An aspartate on one helix of the target, a transcriptional regulator from Pseudomonadota, sits beside a hydrophobic patch and is hydrogen-bonded to the CDR-H2 loop of an antibody Fv. Every structure and every effect on binding described here comes from computation, not from experiment.

Target sequence: MARKTKEESQKTRDGILDAAERVFLEKGVGTTAMADLADAAGVSRGAVYGHYKNKIEVCLAMCDRAFGQIEVPDENARVPALDILLRAGMGFLRQCCEPGSVQRVLEILYLKCERSDENEPLLRRRELLEKQGQRFGLRQIRRAVERGELPARLDVELASIYLQSLWDGICGTLAWTERLRDDPWNRAERMFRAGLDSLRSSPYLLLADA

Starting design: VH: QVQLQESGPGLVKPSETLSLTCTVSGFSSLFLQWHWVRQAPGKGLEWLGVIGAFGTTRYNTPFTSRLTISVDTSKNQFSLKLSSVTAADTAVYYCARSNLGAFRHWGQGTLVTVSS VL: EIVLTQSPDFQSVTPKEKVTITCRASQSERINIHWYQQKPDQSPKLLIKHATDPASGIPSRFSGSGSGTDFTLTINSLEAEDAATYYCQQYRNLLGTFGQGTKLEIK

Co-folded model of the target and the binder:
């Protein structure tokens, strides 16, 4: 058995993950076999098993590699909390929807990963990612209320859910429809800004009377 | 403010397992990758390994047989275990968070001494 | 794995001098170098990210340059408080490494 250098081993890992992005996107996680990954990467099955115990481990590593390429904004910058929300929301939208590794991996996680016992580790990590995004929004909305940027009686929990739902809808519209084909990024930003304005003015987002 | 705080025993006996925890507060965990870095007295920084948001770990080559990094998302903590320690493992241990490859946030470090 | 080699290992410098520290990567494949300052008994502090971008709050006398395999940290008009050890670092695709460090002392 040939000994591999650290550099050659890393190139093989990257090649397997590159193949995973293509194969999982084409076939889905459930129908992909380790042999499919080996064939697409141009390596033996033994080489794949040398790095990963199963396809779920390959998929988890693929996700972590892609998400390491995402720039996370400074949520403690000295600007209004609503400006942080706008910058973060638009920044994530670009990084999630532009063609590339991040977009492919998100498509695999959301469209090619069926609910099953085998996929549970992926689905649980996806759920945690969603919760972390919502908590980011909630913190900034709470800061905005504390700083007087938003109404004192704002229902911050509902506002957070509303803004996340809007962001999800904008992302899906950009990624999977043609509805925003004319100047899509500016129009997506206008939609997101409209959502932020609703937090300032909508009576439907205020706490109910006790 | 993002804060990282290392905790664990400052003294570990040779051949035993060094165990440290990093507690994280003041920020979201979205897309985070968590690192352990150490520095022996008078020496340079040595990257030990990383754990990603989806649980993937990678370890620096000298440590692959001895190092385990894990995360407890319910407690916002991640941990380091380094088995079979010797005096050469005496160092200040830092936890750090990367953002697009750069380590902007560091814990204050904890000295671990390996001695009988 | 990428090996990062810094030069010099040590330099004794005079206040107000221009100081350069180099970092050479063993490979050129999409390397972005980050620079850190570490004072005695302190955690490292990010100075420059992505070869050229100053971190928030970093004095303007610090700048970074380079691409490919060769990168430089420049301190224009050194101040006494800049006496420290400086590290370059790279992390890509779940694999990280640090240079061996460059110690600056004030004469």
């Amino acid at each position: 058995m040939a000994r591999k250098t650290k550099e050659e081993s890393q190139k093989t890992r990257d090649g397997i993950l590159d193949a995973a992005e293509r194969v999982f996107l084409e076939k889905g996680v459930g129908t992909t076999a380790m042999a499919d990954l080996a064939d697409a990467a141009g390596v033996s099955r033994g080489a794949v098993y040398g790095h990963y115990k199963n396809k779920i481990e390959v998929c988890l590593a693929m996700c972590d590699r892609a998400f390491g390429q995402i720039e996370v904004p400074d949520e403690n910058a000295r600007v209004p909390a609503l400006d942080i929300l706008l910058r973060a929301g638009m920044g994530f939208l670009r990084q999630c929807c532009e063609p590339g590794s991040v977009q492919r991996v998100l498509e695999i996680l959301y469209l090619k990963c069926e609910r099953s016992d085998e996929n549970e580790p992926l689905l649980r990590r996806r759920e945690l990612l969603e919760k972390q995004g919502q908590r980011f929004g909630l913190r900034q909305i709470r800061r905005a209320v504390e700083r007087g940027e938003l109404p004192a009686r704002l229902d911050v929990e509902l506002a957070s859910i509303y803004l996340q739902s809007l962001w999800d809808g904008i992302c899906g519209t950009l990624a999977w429809t043609e509805r925003l084909r004319d100047d899509p990024w500016n129009r997506a930003e206008r939609m997101f800004r409209a959502g932020l304005d609703s937090l300032r003015s909508s009576p439907y987002l205020l706490l109910a009377d006790a | 403010q993002v804060q990282l705080q290392e905790s664990g025993p400052g003294l570990v006996k040779p051949s035993e397992t060094l165990s440290l925890t990093c507690t994280v507060s003041g920020f979201s965990s979205l897309f985070l990758q968590w690192h352990w870095v150490r520095q022996a007295p008078g020496k340079g920084l040595e990257w030990l390994g990383v754990i990603g948001a989806f649980g993937t770990t990678r370890y620096n080559t000298p440590f692959t047989s001895r190092l385990t990094i894990s995360v407890d998302t319910s407690k916002n903590q991640f941990s380091l275990k380094l088995s079979s320690v010797t005096a050469a493992d005496t160092a200040v241990y830092y936890c750090a968070r990367s953002n697009l490859g750069a380590f902007r946030h560091w814990g204050q470090g904890t000295l671990v001494t390996v001695s009988s | 794995e990428i090996v990062l080699t810094q030069s010099p290992d040590f330099q004794s410098v005079t206040p107000k001098e221009k100081v350069t520290i180099t970092c050479r990567a063993s490979q050129s494949e999409r390397i972005n170098i980050h620079w850190y300052q570490q004072k005695p008994d302190q955690s490292p502090k990010l100075l420059i990210k992505h070869a050229t971008d100053p971190a928030s709050g970093i004095p303007s006398r610090f700048s970074g340059s380079g691409s490919g395999t060769d990168f430089t940290l420049t301190i224009n008009s050194l101040e006494a408080e800049d006496a420290a050890t400086y590290y370059c670092q790279q992390y890509r695709n779940l694999l990280g490494t640090f240079g061996q460090g460059t110690k600056l002392e004030i004469k």

Numbering is sequential along each chain. Binder residues are marked VH or VL, and unmarked residues, such as that aspartate, Asp64, belong to the target.

Does leucine in place of VH Phe31 leave the affinity of the starting design intact?

Prediction: No, the computed affinity actually increases. This CDR-H1 position still touches Phe67, Phe92 and Leu129 but trades Ile70 for Val72. Nearby, VH Leu30 shifts from Phe92 to Leu128, VH Leu32 reaches Val72, and the VH Ala53 backbone gains a hydrogen bond to Arg125. A smaller hydrophobic side chain may let the loops settle closer. The swap is kept.

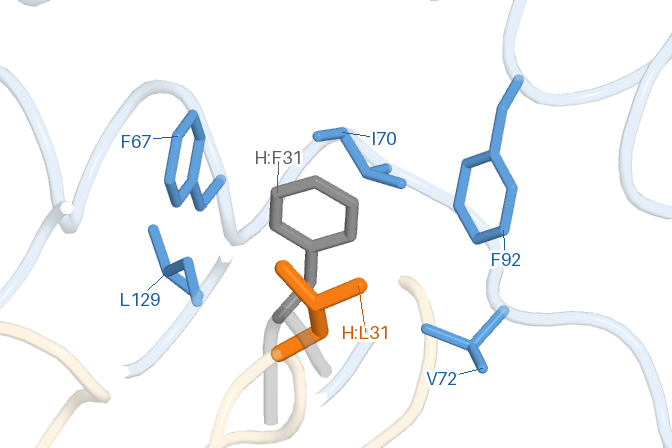
Leucine (orange) in place of VH Phe31 (gray), with target residues Phe67, Ile70, Val72, Phe92 and Leu129 in blue. Only one of the repeated predictions is pictured each time, with dashes for its possible hydrogen bonds; the text follows the consensus of the predictions, so the two can differ.

Is a variant with arginine in place of VH Gly52 and methionine in place of VH Thr56 an improvement on the best design so far?

Prediction: No, a large step backward. In CDR-H2, VH Gly52 grazes Asp64, while VH Thr56 hydrogen-bonds to Asp64 and to the backbone of Leu60 and Ala61. The variant cannot be placed reliably on the target. Arginine may crowd the loop, and methionine lacks threonine's hydroxyl, but their effects cannot be separated.

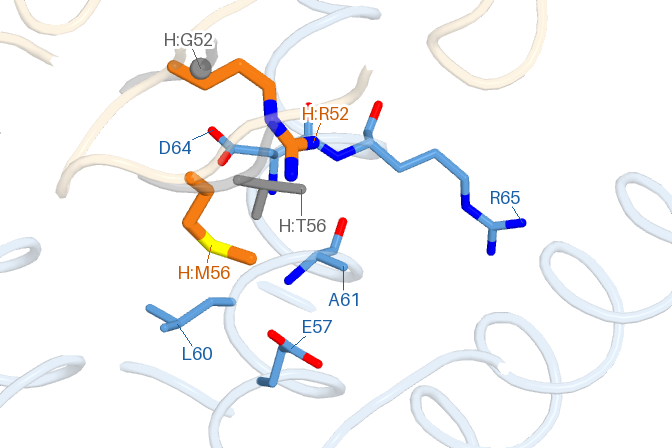
Arginine and methionine in place of VH Gly52 and VH Thr56, overlaid on the earlier pose near Leu60, Ala61 and Asp64.

Would isoleucine in place of VH Ser29 and tyrosine in place of VL Arg92 make the binder better?

Prediction: Probably, yes. VH Ser29 only brushes Gln132, and isoleucine makes no lasting target contact. In CDR-L3, tyrosine lightly meets Gln10, Asp14 and Arg65, where arginine has no steady partner. Among other shifts, VH Phe27 gains Val72, and the VH Gln33 hydrogen bond moves from the backbone of Asp64 to that of Phe67. The direct contacts explain little, so the benefit may be indirect. Both swaps are kept.

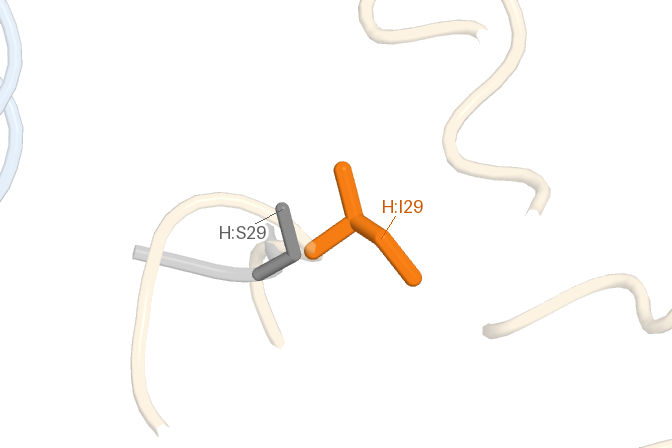
Isoleucine in place of VH Ser29, with no target residue close enough to be drawn.

Would methionine in place of VH Leu32 give a stronger or a weaker candidate?

Prediction: Much weaker, it seems. Both side chains rest against Val72, but neighbouring VH Gln33 loses its hydrogen bond to the Phe67 backbone. Branched leucine may hold CDR-H1 in shape better than flexible methionine, though the contacts hardly account for so large a drop.

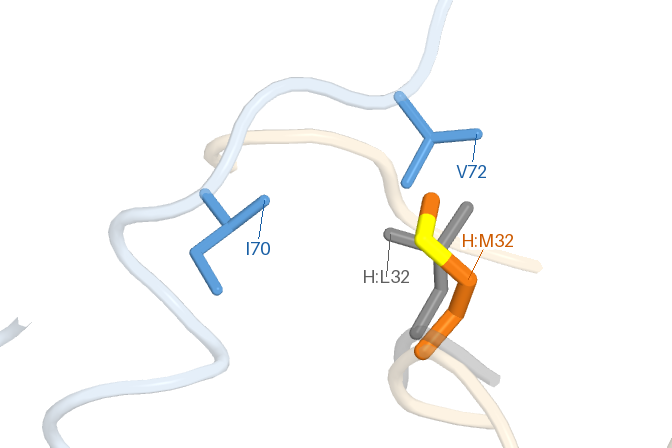
Methionine in place of VH Leu32, with Ile70 and Val72.

Does glutamate in place of both VH Ser28 and VH Arg58 leave affinity intact?

Prediction: No, the modelled affinity drops. VH Glu28 exchanges serine's hydrogen bond to Gln132 for a salt bridge with Arg135. VH Glu58 replaces a positive charge near Arg13 with salt bridges to Arg13 and Lys6. However, VH Gln33 loses its bond to Phe67, and VH Asn99 loses its packing against Glu71 and Val72. Those losses may outweigh the new charge pairs.

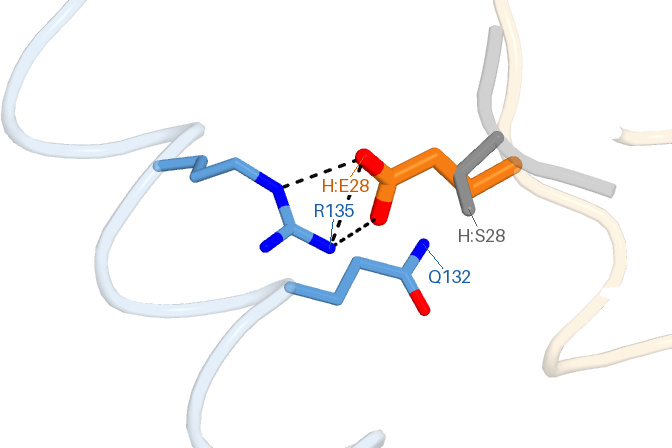
Glutamate in place of VH Ser28, with Gln132 and Arg135.

Do leucine in place of VH Phe27 and arginine in place of VH Gly52 improve on the best design so far?

Prediction: No, a long step backward. VH Phe27 lies against Val72 before the change, and afterward no dependable complex emerges. Both variants carrying VH Arg52 fare badly, which suggests too little room beside Asp64, although that swap is not tested alone.

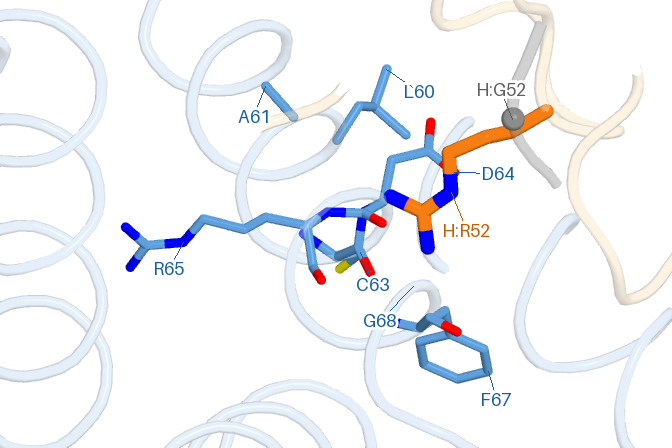
Arginine in place of VH Gly52, overlaid on the earlier pose near Asp64, Arg65, Phe67 and Gly68.

Would phenylalanine in place of VH Asn99 make the binder better?

Prediction: Probably not; it looks far worse. This CDR-H3 asparagine nestles against Glu71 and Val72 in a target loop and hydrogen-bonds to the Val72 backbone. With phenylalanine, the binder's position becomes uncertain. The ring has no polar group to offer and may be too bulky.

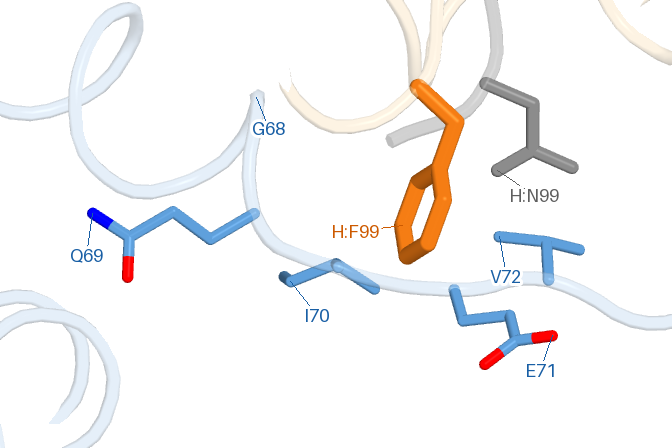
Phenylalanine in place of VH Asn99, with the target stretch from Gly68 to Val72.

Would aspartate in place of VH Gly55 give a stronger or a weaker candidate?

Prediction: Far weaker, it seems. The glycine sits at the edge of contact with Asp64 and Arg125, and the variant finds no convincing fit. Aspartate could repel Asp64, or any side chain here could strain the CDR-H2 turn.

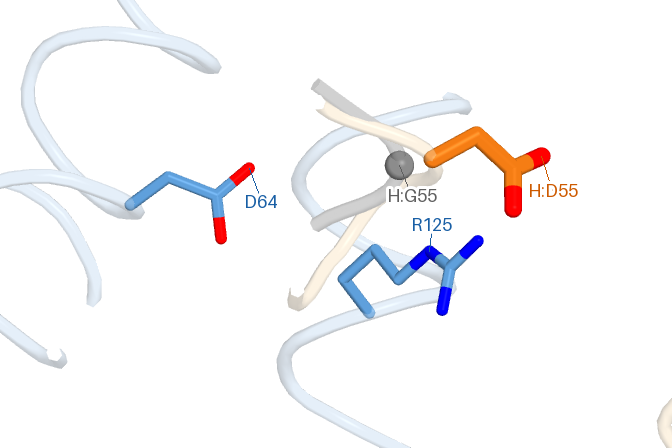
Aspartate in place of VH Gly55, overlaid on the earlier pose with Asp64 and Arg125.

Do lysine in place of VH Ser28 and tryptophan in place of VH Gly55 leave affinity intact?

Prediction: No, the expected affinity falls sharply. No trustworthy structure results. Lysine would replace serine's hydrogen bond to Gln132 with a positive charge near Arg135, and tryptophan would add bulk beside Asp64. Either could hurt, but poor results with both charged and neutral replacements for VH Gly55 fit a need for glycine itself.

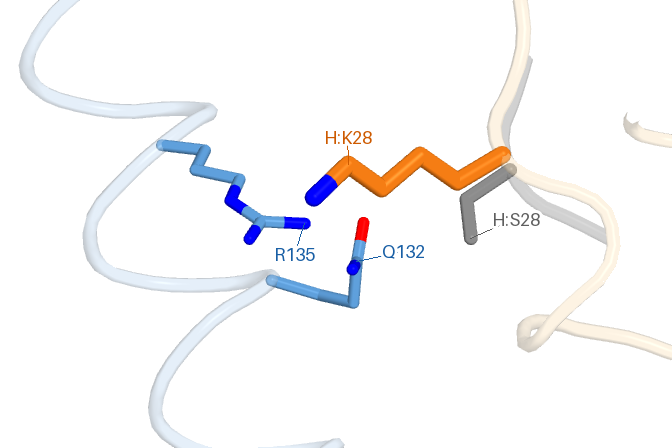
Lysine in place of VH Ser28, overlaid on the earlier pose with Gln132 and Arg135.

Is a variant with tryptophan in place of VH Phe27 and histidine in place of VH Leu100 an improvement on the best design so far?

Prediction: No, roughly equal. Tryptophan keeps Val72 and also reaches Glu75 and Phe136, while histidine lies against Gln69 and Glu71 as leucine does. Both positions may be tolerant, or the effects may cancel. Neither swap is kept.

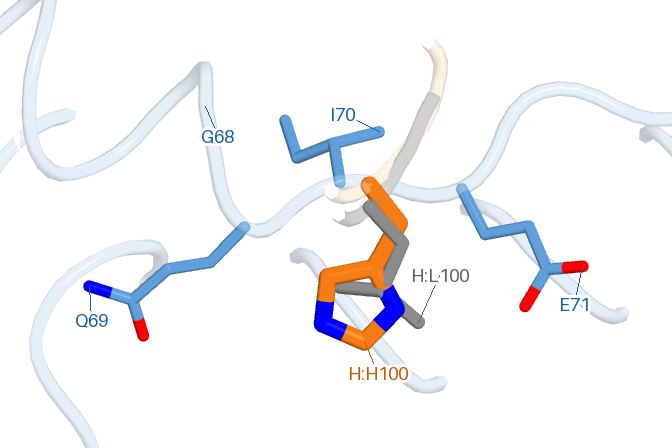
Histidine in place of VH Leu100, with Gly68, Gln69, Ile70 and Glu71.

Would asparagine in place of VH Gln33 make the binder better?

Prediction: Probably not; it looks much worse. Glutamine hydrogen-bonds to the Phe67 backbone. Asparagine carries the same amide on a chain one carbon shorter and may fall short, although the variant's placement is too uncertain to show this.

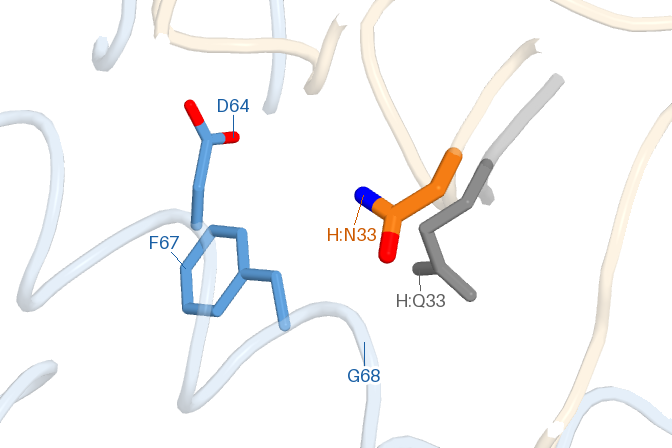
Asparagine in place of VH Gln33, with Asp64, Phe67 and Gly68.

Would glutamate in place of VH Ser28 and leucine in place of VH Ala53 give a stronger or a weaker candidate?

Prediction: Weaker, it seems. Glutamate again trades the Gln132 hydrogen bond for a salt bridge with Arg135. Leucine preserves the backbone bonds to Asp64 and Arg125 and adds contact with Leu129. Meanwhile, VH Gln33 switches from Phe67 to Asp64, and VH Asn99 loses Glu71. Both variants with VH Glu28 decline, which casts suspicion on it without isolating it.

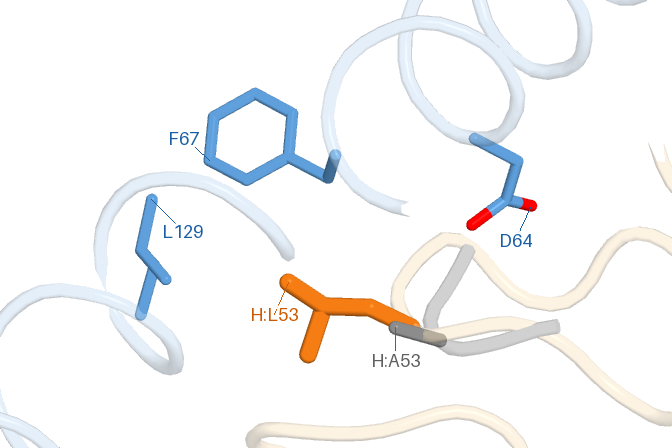
Leucine in place of VH Ala53, with Asp64, Phe67 and Leu129.

Do alanine in place of VH Ser98 and aspartate in place of VL Asn93 leave affinity intact?

Prediction: No, the computed affinity actually rises. Neither residue at VH position 98 steadily touches the target. VL Asp93 stays against Arg65 and hydrogen-bonds to Gln10 instead of Asp14, whose like charge remains close. VL Tyr92 now bonds to Asp14 and leans on Gln10, and VH Arg97 forms a salt bridge with Asp74, though VH Asn99 loses Glu71. The rearranged polar network may more than offset the repulsion. Both swaps are kept.

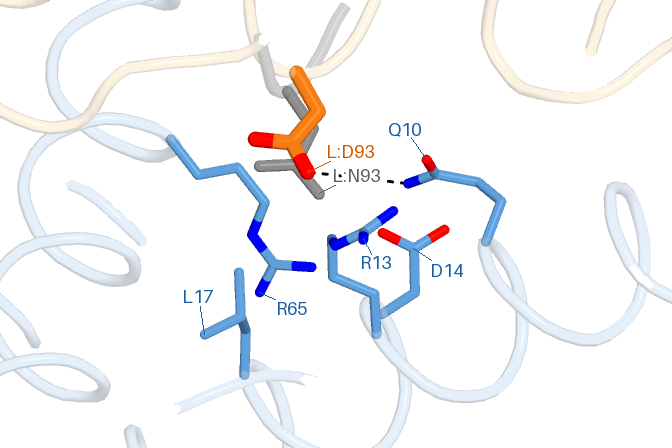
Aspartate in place of VL Asn93, with Gln10, Arg13, Asp14, Leu17 and Arg65.

Does valine in place of VH Phe54 improve on the best design so far?

Prediction: No, a major step backward. The CDR-H2 ring lodges among Leu60, Cys63, Asp64, Phe67, Leu109, Arg125 and Leu129. With valine, no reliable arrangement is found, presumably because it is too short to fill this largely hydrophobic pocket.

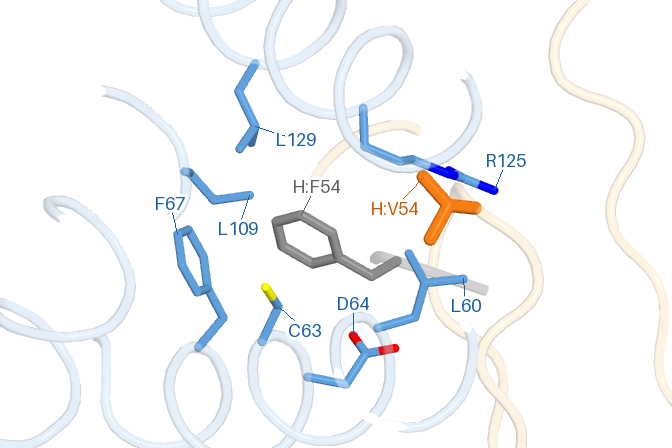
Valine in place of VH Phe54, overlaid on the earlier pose among Leu60, Cys63, Phe67, Leu109 and Leu129.

Would lysine in place of VH Thr56 and arginine in place of VH Leu100 make the binder better?

Prediction: Probably not; it looks worse. Lysine gains a salt bridge with Glu57 but gives up threonine's side-chain hydrogen bonds to Asp64 and the Leu60 backbone. Arginine adds a salt bridge with Glu71 and a backbone bond to Ile70, while VH Arg97 loses Asp74. The missing hydroxyl is a plausible cost, though the two swaps are not separated.

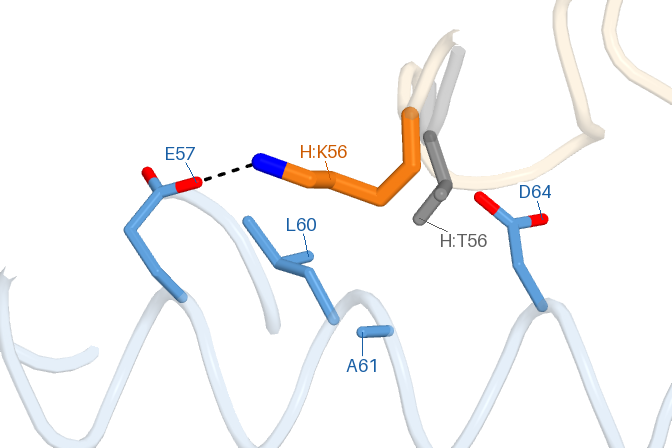
Lysine in place of VH Thr56, with Glu57, Leu60, Ala61 and Asp64.

Would isoleucine in place of VH Leu32 and methionine in place of VH Asn99 give a stronger or a weaker candidate?

Prediction: Much weaker, it seems. Both original residues press against Val72, and the asparagine also bonds to its backbone. The variant has no well-defined position on the target. Methionine lacks the amide and isoleucine branches differently from leucine, so either could disturb the fit.

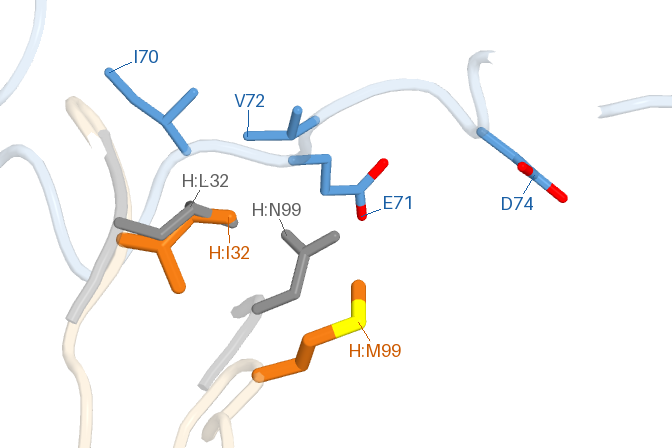
Isoleucine and methionine in place of VH Leu32 and VH Asn99, with Ile70, Glu71, Val72 and Asp74.

The best design overall carries VH Ile29, VH Leu31, VH Ala98, VL Tyr92 and VL Asp93. It is predicted to bind far better than the start, and its interface is modelled with confidence.

Final design: VH: QVQLQESGPGLVKPSETLSLTCTVSGFSILLLQWHWVRQAPGKGLEWLGVIGAFGTTRYNTPFTSRLTISVDTSKNQFSLKLSSVTAADTAVYYCARANLGAFRHWGQGTLVTVSS VL: EIVLTQSPDFQSVTPKEKVTITCRASQSERINIHWYQQKPDQSPKLLIKHATDPASGIPSRFSGSGSGTDFTLTINSLEAEDAATYYCQQYYDLLGTFGQGTKLEIK

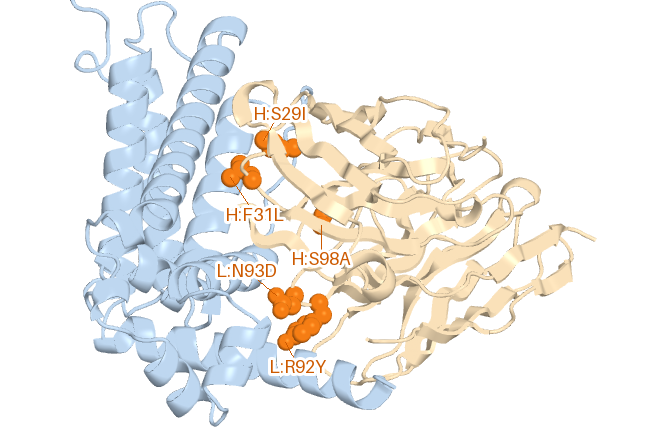
The whole final complex, with the target pale blue, the binder pale orange and the side chains that differ from the start as orange spheres.

The predictions favor a compact CDR-H2 around Asp64, with a large aromatic side chain, VH Phe54, in the hydrophobic pocket and glycine at VH position 55. Paired swaps also point to keeping VH Gly52 and the hydroxyl of VH Thr56. Toward Phe67 and Val72, the preference is for leucine at VH positions 31 and 32, the longer amide of VH Gln33 and the short amide of VH Asn99, although in the final model VH Leu31 rests on Gln132 and VH Gln33 shows no steady contact. Near Gln10 and Asp14, the hydrogen-bonding VL Tyr92 and VL Asp93 are favored, each sharing credit with a VH swap.

The predictions argue against crowding the CDR-H2 glycines, shrinking the pocket ring, or giving up existing hydrogen bonds for salt bridges from long, charged side chains.